# Building a Nanobody Against an ABM Domain, One Mutation at a Time

The target was an ABM domain-containing protein from Venturiales, an order of fungi. ABM domains are small folds, named after antibiotic biosynthesis monooxygenases, in which helices pack against a β-sheet.

Target sequence: MAETEAVTLIAILSPKPGKKERVIELMKKIVDGVIANEMGALQYEMFEDINTQEICFVEKYADGAAQKLHENTAYFTESIGALVKEDLLSKDYELRFLKTTAGFHVRS

The site combined helical residues from Gly64 to Lys85, strand residues such as Val7, Leu95 and Phe97, and loop residues including Glu3 and Asp92. It offered greasy patches bordered by charges of both signs.

The binder was a nanobody, a single antibody domain that usually binds through three loops, CDR1 to CDR3. Residues are numbered sequentially along each chain.

Starting binder: QVQLVESGGALVQPGGSLRLSCAASGFSDDPDNMRWYRQAPGKEREWVAGMIISIGIPSYEDSVKGRFTISRDDARNTVYLQMNSLKPEDTAVYYCNVIDYGQYWGQGTQVTVSS

Predicted starting complex, target first:
């Protein structure tokens, strides 16, 4: 993937039993930071999987630099740091980098 | 070409120590998230430890906490796994993994803990 191309990914977090609300709390701090500060984040949505209770993100960045900038923000490093330090996940988080092949995201 | 090269696997006695290394090369940007996985015979590959290089915060699977330590060199292109108080159940092939602009695996290094 060229560094000047848009970056699309999904992230999946699997909270330990009883830890889901704490994971959501920490992740909301990141969402708030992205809304306020990251003009290069074109899509940044947090979802709960209604069947598994996993926390899923759909993320799109203008380019690789925008995605790397996201990972270096204070609110990202602080909240991810807390997530790791408090041992809140039952398994390693998943990242799946995606290439758009068909469809749309906003109907106009 | 992207490469991850593990080294340091050996045969050791229970209670012994080993240090594994993973050297990363060929990435256009230095990888930020480096991890260790292991796979015992007949088992699925499981995550052992990881580090987000940009913030230097390590994470560990429960069974290795207090015994294994992940660290990095100053250049951020090599990650180490210091394994102390080794047990027979730690016997596995250990793999280095990066998920950053794609997913990459090393060839693995064999750790065998046996008397």
């Amino acid at each position: 993937m060229a560094e000047t191309e848009a970056v699309t990914l999904i992230a999946i977090l699997s909270p330990k039993p009883g830890k889901k609300e704490r994971v959501i709390e920490l992740m909301k701090k990141i969402v708030d930071g992205v809304i306020a500060n990251e003009m290069g984040a074109l899509q940044y949505e947090m979802f709960e999987d209604i069947n598994t209770q996993e926390i899923c993100f759909v993320e799109k960045y203008a380019d690789g630099a925008a995605q790397k900038l996201h990972e270096n923000t204070a609110y990202f490093t602080e909240s991810i740091g807390a997530l790791v330090k408090e041992d809140l996940l039952s398994k390693d988080y998943e990242l799946r980098f995606l290439k758009t092949t068909a469809g749309f995201h906003v109907r106009s | 070409q992207v490469q991850l090269v593990e080294s340091g696997g050996a045969l050791v006695q229970p209670g012994g120590s080993l240090r594994l290394s993973c050297a990363a090369s060929g990435f256009s940007d230095d990888p930020d998230n480096m991890r260790w996985y292991r796979q015992a015979p007949g088992k699925e590959r499981e995550w052992v430890a990881g580090m987000i290089i940009s913030i230097g915060i390590p994470s560990y699977e429960d069974s290795v906490k207090g015994r294994f330590t992940i660290s990095r060199d100053d250049a951020r292109n090599t990650v180490y796994l210091q394994m102390n108080s080794l047990k027979p159940e730690d016997t596995a092939v250990y793999y280095c993994n990066v998920i950053d602009y794609g997913q990459y695996w090393g060839q693995g290094t064999q750790v065998t803990v046996s008397s």

The structures were computed models, and each verdict on binding came from scoring a predicted interface, not from a measurement. The starting binder had no reliably modelled pose, so its contacts could not be read at first. Each mutant below was compared with the incumbent, the best design up to that point.

## 1. I57L

The first mutant carried I57L, in CDR2. The interface with the target after I57L was plausibly about as stable as before, so the incumbent stayed. Ile57 and its replacement are both greasy and equal in size, differing only in where the side chain branches, which may be why little changed. No dependable contacts were available to test that idea.

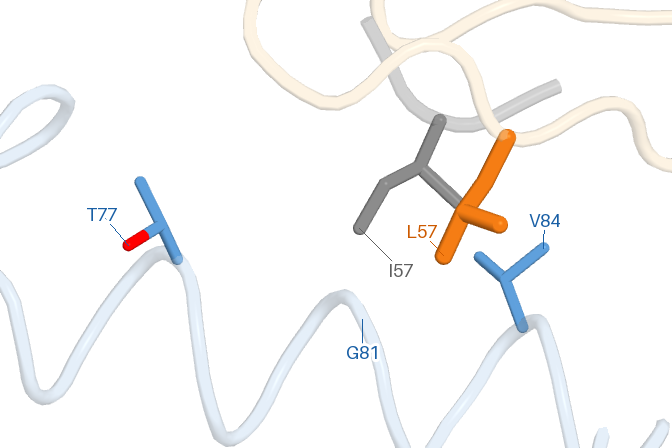
Close-up of I57L, with the old side chain in gray, the new one in orange and target residues Thr77, Gly81 and Val84 in blue. The close-ups each come from a single predicted structure, whose polar contacts are dashed; a bond that most other predictions lack is treated as absent in the text.

## 2. R35P and P58G

This mutant combined R35P in CDR1 with P58G in CDR2. In terms of binding the target, the pair presumably made the binder inferior to the incumbent, which was kept. R35P removed a long, positively charged side chain, while P58G replaced a rigid residue with the most flexible one. The lost charge may have mattered, but the mutations came together and the pose was too uncertain to divide the blame.

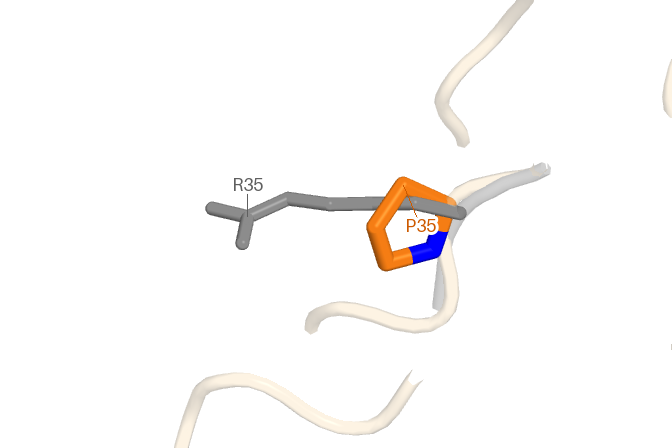
Close-up of R35P, with the old binder laid onto the new pose and no target residue close enough to be drawn.

## 3. R35Q, I52T and Y101L

Three mutations came together here: R35Q in CDR1, I52T in CDR2 and Y101L in CDR3. R35Q, I52T and Y101L — predicted call: worse. The incumbent stayed. Gln35 kept some length and polarity but lost arginine's charge, Thr52 was more polar than isoleucine, and Leu101 gave up an aromatic ring. Without a trustworthy pose, nothing showed which change did the harm, or whether one of them was harmless.

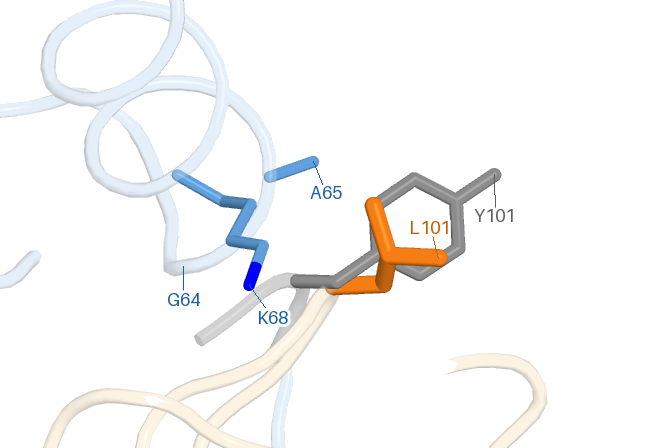
Close-up of Y101L, with the old binder laid onto the new pose and target residues Gly64, Ala65 and Lys68 drawn.

## 4. I55E

This mutant carried I55E, in CDR2. The I55E variant's binding to the target was predicted to underperform the incumbent, which was retained. The mutation replaced a greasy side chain with a negatively charged one. A charge is costly to bury against nonpolar surface, a plausible reason for the drop, though the uncertain pose could not confirm what residue 55 was facing.

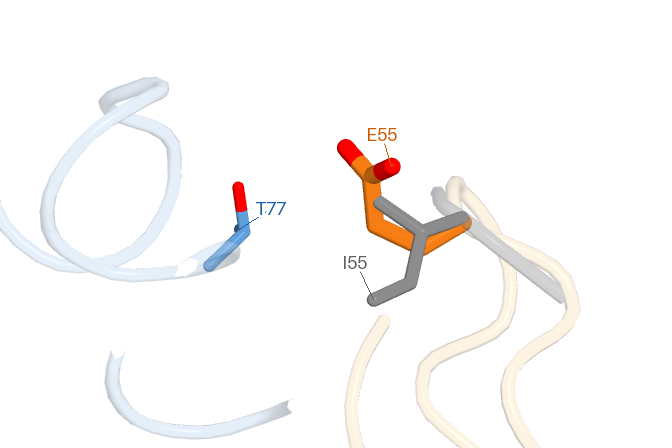
Close-up of I55E, with the old binder laid onto the new pose and target residue Thr77 drawn.

## 5. D29Q, N33F and I99F

This mutant joined D29Q and N33F in CDR1 with I99F in CDR3. With all three, the binder was expected to bind less tightly, and the incumbent stood. D29Q removed a negative charge, while the other two introduced bulky aromatic rings, one in place of a polar side chain and one in place of a smaller greasy one. The model gave no firm contacts to explain the result, and none of the three could be singled out.

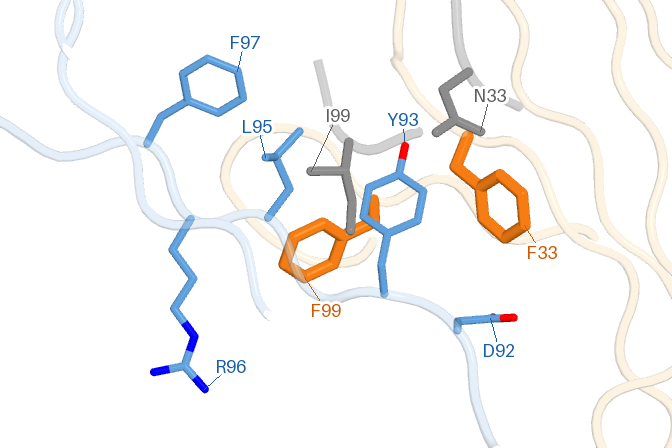
Close-up of N33F and I99F, with target residues Asp92, Tyr93, Leu95, Arg96 and Phe97 drawn.

## 6. I57N and P58S

Two neighbors in CDR2 changed together: I57N and P58S. For this variant, the predicted binding affinity declined, and the incumbent was kept. Asn57 was polar where the isoleucine had been greasy, unlike the leucine tried there earlier, so lost hydrophobicity is a reasonable suspect. P58S also removed a rigid proline, however, and the pose was again too unsure to separate the two.

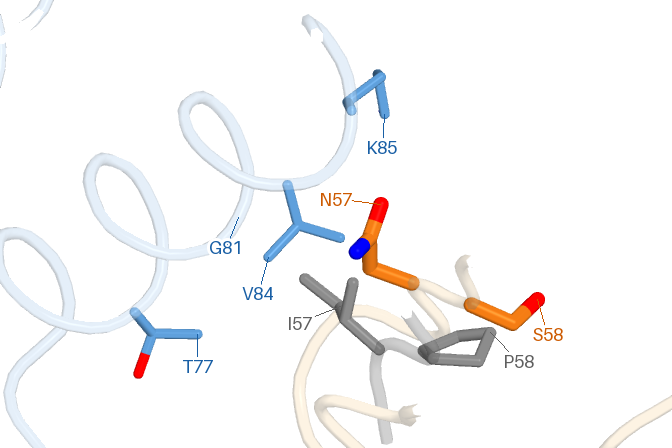
Close-up of I57N and P58S, with target residues Thr77, Gly81, Val84 and Lys85 drawn.

## 7. I55T

This mutant carried I55T, returning to the middle of CDR2. The interface with the target after I55T was plausibly less stable, so the incumbent remained. Threonine is branched like isoleucine, but it is smaller and carries a hydroxyl group. Together with the glutamate result, this suggested that position 55 preferred a fully greasy side chain, though no reliable contact was there to prove it.

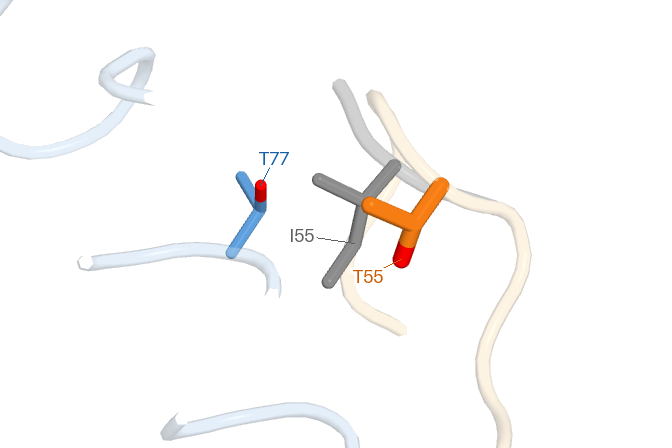
Close-up of I55T, with target residue Thr77 drawn.

## 8. R35Y

This mutant carried R35Y, in CDR1. In terms of binding the target, R35Y presumably made the binder inferior to the incumbent, which stayed in place. Tyrosine is large and can form hydrogen bonds, but it lacks arginine's positive charge. Proline and glutamine lacked it too, so the charge itself may have been what position 35 supplied. The partner on the target could not yet be identified.

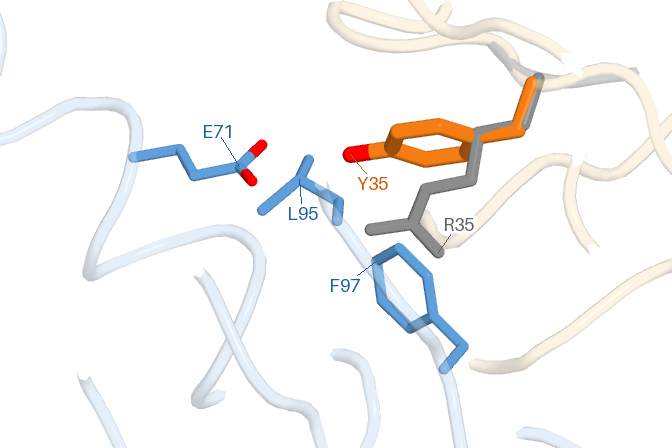
Close-up of R35Y, with the old binder laid onto the new pose and target residues Glu71, Leu95 and Phe97 drawn.

## 9. D100Y

This mutant carried D100Y, in CDR3. D100Y — predicted call: better. It became the new incumbent. The mutation exchanged a small, negatively charged side chain for a large aromatic one. The modelled Tyr100 made only a glancing contact with the target's Lys68, so that contact alone hardly accounted for the gain. The extra aromatic surface may have helped. The pose was now clear enough for contacts to be read across the interface.

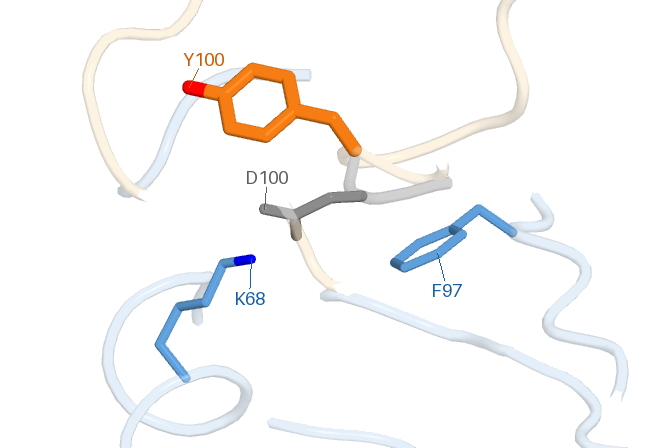
Close-up of D100Y, with target residues Lys68 and Phe97 drawn.

## 10. N33M, S54I and Y101L

This mutant changed one residue in each loop: N33M in CDR1, S54I in CDR2 and Y101L in CDR3. The variant's binding to the target was predicted to outperform the incumbent, and it took over that role.

Asn33 had made slight contact with the target's Asp92 and Tyr93, whereas Met33 packed firmly against Tyr93. Ser54 had hydrogen-bonded to the backbone of Glu71, while Ile54 instead packed against Asn72 and Thr77. Tyr101 had covered Met1, Gly64 and Lys68, but Leu101 kept only Gly64. Ile99 also lost its contact with Leu95. The added greasy contacts at 33 and 54 plausibly outweighed these losses, but the three mutations were not tested apart.

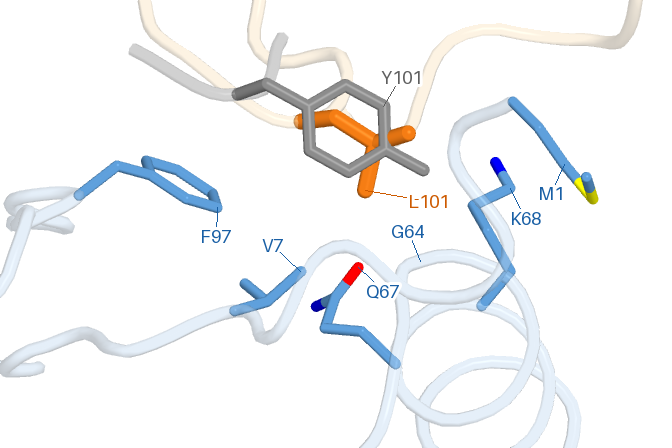
Close-up of Y101L, with target residues Met1, Val7, Gly64, Gln67, Lys68 and Phe97 drawn.

## 11. I57L

This mutant carried I57L, now in the improved background. With I57L, the binder was expected to bind about as tightly, so the incumbent stayed. Ile57 had packed against the target's Val84 and Lys85, and Leu57 covered Gly81 and Val84. Elsewhere, Leu101 gained a contact with Lys68 while Ile52 lost one with Tyr93. One greasy side chain had replaced another of equal size, and the small gains and losses plausibly cancelled.

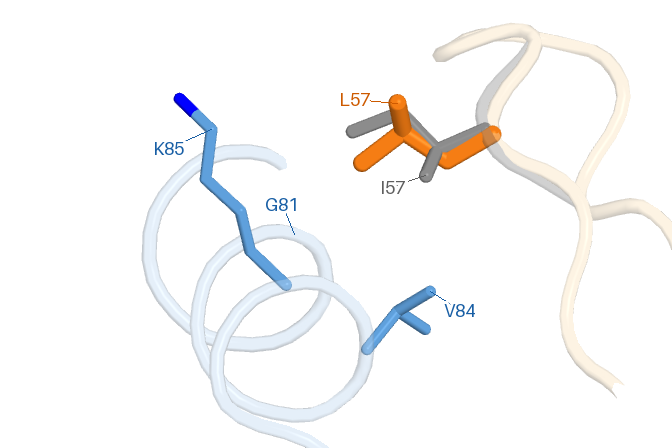
Close-up of I57L, with target residues Gly81, Val84 and Lys85 drawn.

## 12. D29G and I55K

This mutant paired D29G in CDR1 with I55K in CDR2. For this variant, the predicted binding affinity declined, and the incumbent was kept. Asp29 had only brushed the target's Lys68, and Gly29 touched nothing steadily. Ile55 had packed against Thr77, Ile80 and Gly81, but Lys55 kept only Thr77. New contacts by Ile52, Ser59 and Ile99 did not make up the difference. A charged side chain probably suited this patch poorly, although D29G may have contributed.

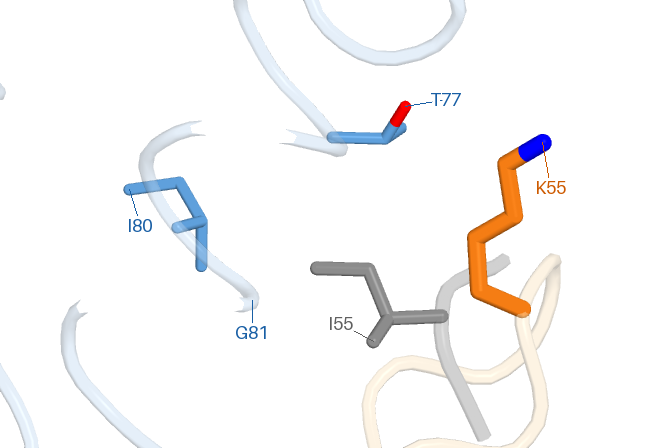
Close-up of I55K, with target residues Thr77, Ile80 and Gly81 drawn.

## 13. D30G and I54N

This mutant paired D30G in CDR1 with I54N in CDR2. The interface with the target after both mutations was plausibly less stable, and the incumbent held. Residue 30 used its backbone to hydrogen-bond with the target's Lys68, and that bond survived the change to glycine. At position 54, isoleucine's packing against Asn72 and Thr77 gave way to hydrogen bonds with Asn72 and the backbone of Glu71. The new polar contacts perhaps did not repay the lost greasy ones, but the pair was not separated.

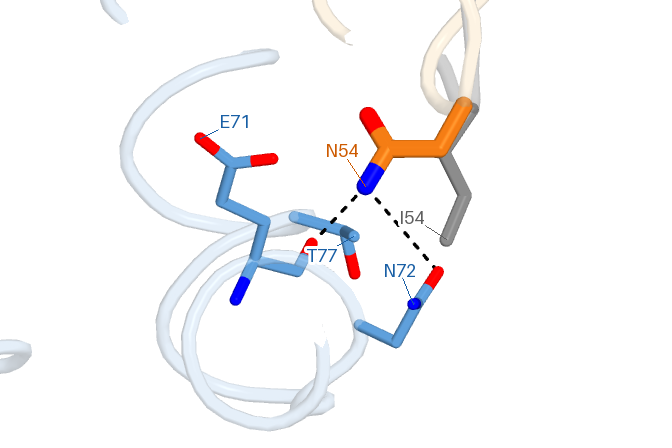
Close-up of I54N, with target residues Glu71, Asn72 and Thr77 drawn.

## 14. I99A

This mutant carried I99A, in CDR3. In terms of binding the target, I99A presumably made the binder inferior to the incumbent, which stayed. Ile99 had packed against the target's Phe97, while Ala99 only grazed Leu95. Gln103 gained a hydrogen bond to the backbone of Leu95, but this did not rescue the design. Alanine was probably too small to fill the space beside these greasy residues.

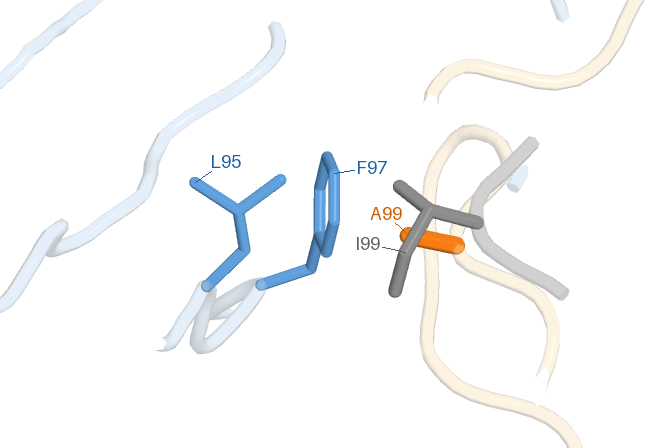
Close-up of I99A, with target residues Leu95 and Phe97 drawn.

## 15. P31Q and I57A

This mutant paired P31Q in CDR1 with I57A in CDR2. P31Q and I57A — predicted call: worse. The incumbent remained. Residue 31 touched the target's Lys68 only lightly, both before and after. Ile57 had packed against Val84 and Lys85, but the smaller Ala57 kept only Val84. The loss came despite new contacts from Tyr100, Leu101 and Gln103. Reduced greasy surface at 57 was a likely cause, though P31Q could not be ruled out.

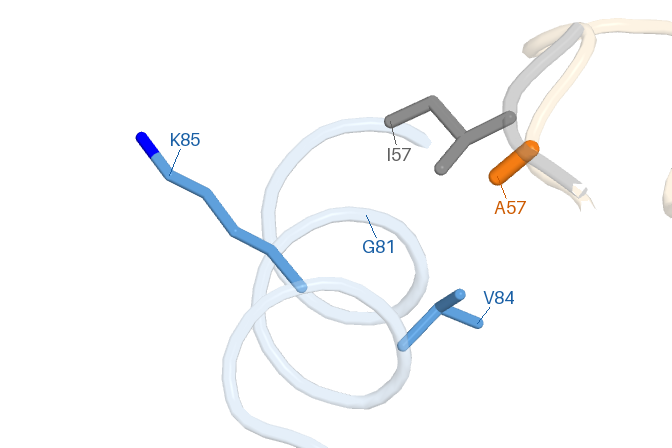
Close-up of I57A, with target residues Gly81, Val84 and Lys85 drawn.

## 16. D32N and I99F

This mutant paired D32N in CDR1 with I99F in CDR3. The variant's binding to the target was predicted to underperform the incumbent by a wide margin, so the incumbent stayed. Asp32 had formed a salt bridge with the target's Lys68 and packed against Glu71, despite their like charges. Ile99 had packed against Phe97. With both changed, the model no longer settled on a dependable pose. Asparagine's lack of charge would have removed the salt bridge, but the larger ring at 99 may have been equally to blame.

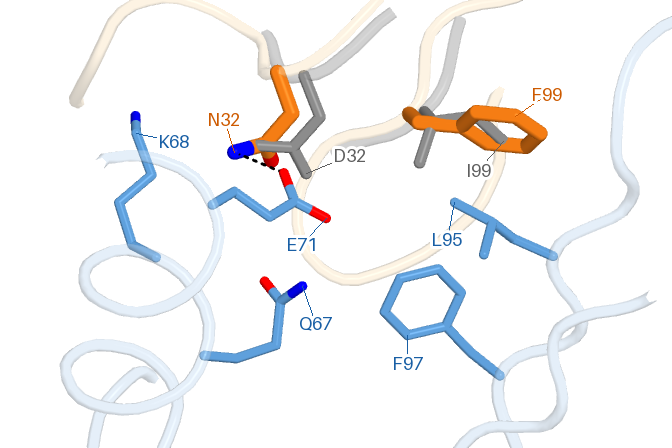
Close-up of D32N and I99F, with target residues Gln67, Lys68, Glu71, Leu95 and Phe97 drawn.

## 17. I57L and Q103N

This mutant paired I57L in CDR2 with Q103N in CDR3. With both, the binder was expected to bind more tightly, and it became the incumbent. Leu57 packed against the target's Gly81, Val84 and Lys85, adding Gly81 to the isoleucine's contacts. Gln103 had lightly touched Leu95 and Phe97, whereas Asn103 hydrogen-bonded to the backbone of Leu95. Leu101 also gained Gln67, while Ile52 lost Tyr93. Because I57L alone had made little difference in this background, Q103N probably mattered, either by itself or in combination.

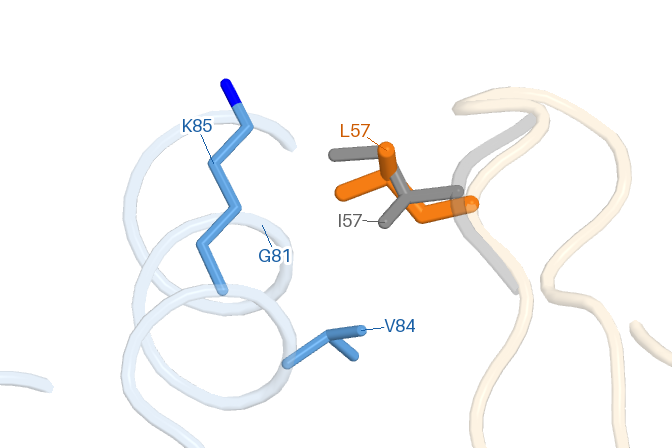
Close-up of I57L, with target residues Gly81, Val84 and Lys85 drawn.

## The best design

The last mutant was the best overall, and was predicted to bind far better than the starting binder. Its modelled interface earned moderate confidence. It carried N33M, S54I, I57L, D100Y, Y101L and Q103N.

Final binder sequence: QVQLVESGGALVQPGGSLRLSCAASGFSDDPDMMRWYRQAPGKEREWVAGMIIIIGLPSYEDSVKGRFTISRDDARNTVYLQMNSLKPEDTAVYYCNVIYLGNYWGQGTQVTVSS

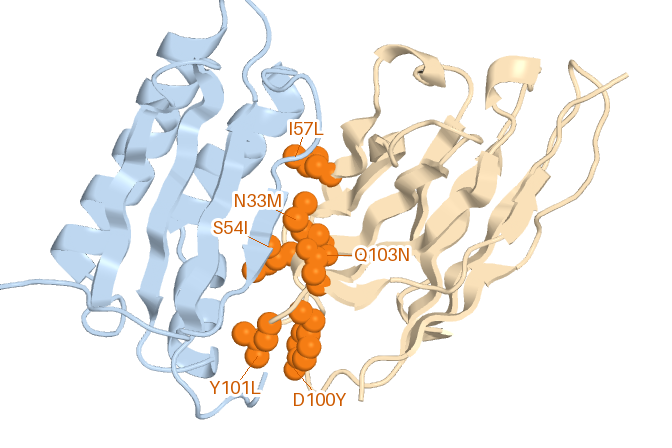
The whole final complex, with the target in pale blue, the binder in pale orange and the side chains that differ from the start as orange spheres.

## What this target wants from a binder

The predictions favored a greasy CDR2 against the target's helices. Position 55 was best left as isoleucine: glutamate and threonine each fared worse alone, and lysine did so alongside D29G. Position 57 accepted isoleucine or leucine, while asparagine and alanine appeared only in losing pairs. Isoleucine at 54 arrived with a gain, and asparagine there with a loss, but always in company.

In CDR1, arginine at 35 looked important. In the final model it formed a salt bridge with the target's Asp92, and every uncharged replacement fared worse, including tyrosine on its own. Asp32 paired with Lys68 and is worth keeping, though its only test was clouded by I99F. Methionine at 33 packed well on Tyr93, but its separate value is unknown.

In CDR3, isoleucine at 99 suited Leu95 and Phe97. Alanine was too small, and phenylalanine failed only in combinations. Tyrosine at 100 was the clearest single gain, and in the final model it hydrogen-bonded to Glu3, a residue the original aspartate would have tended to repel. Leucine at 101 appeared in both a losing and a winning combination, so its value depends on context or remains hidden. Asparagine at 103 is a promising partner for the backbone of Leu95.

The things to avoid, then, are charge or added polarity at 55, small or polar side chains at 57, and loss of the positive charge at 35. Framework residues Trp47, Asp62 and Lys65 also touched the target in the final model, but were never varied, so their importance remains open.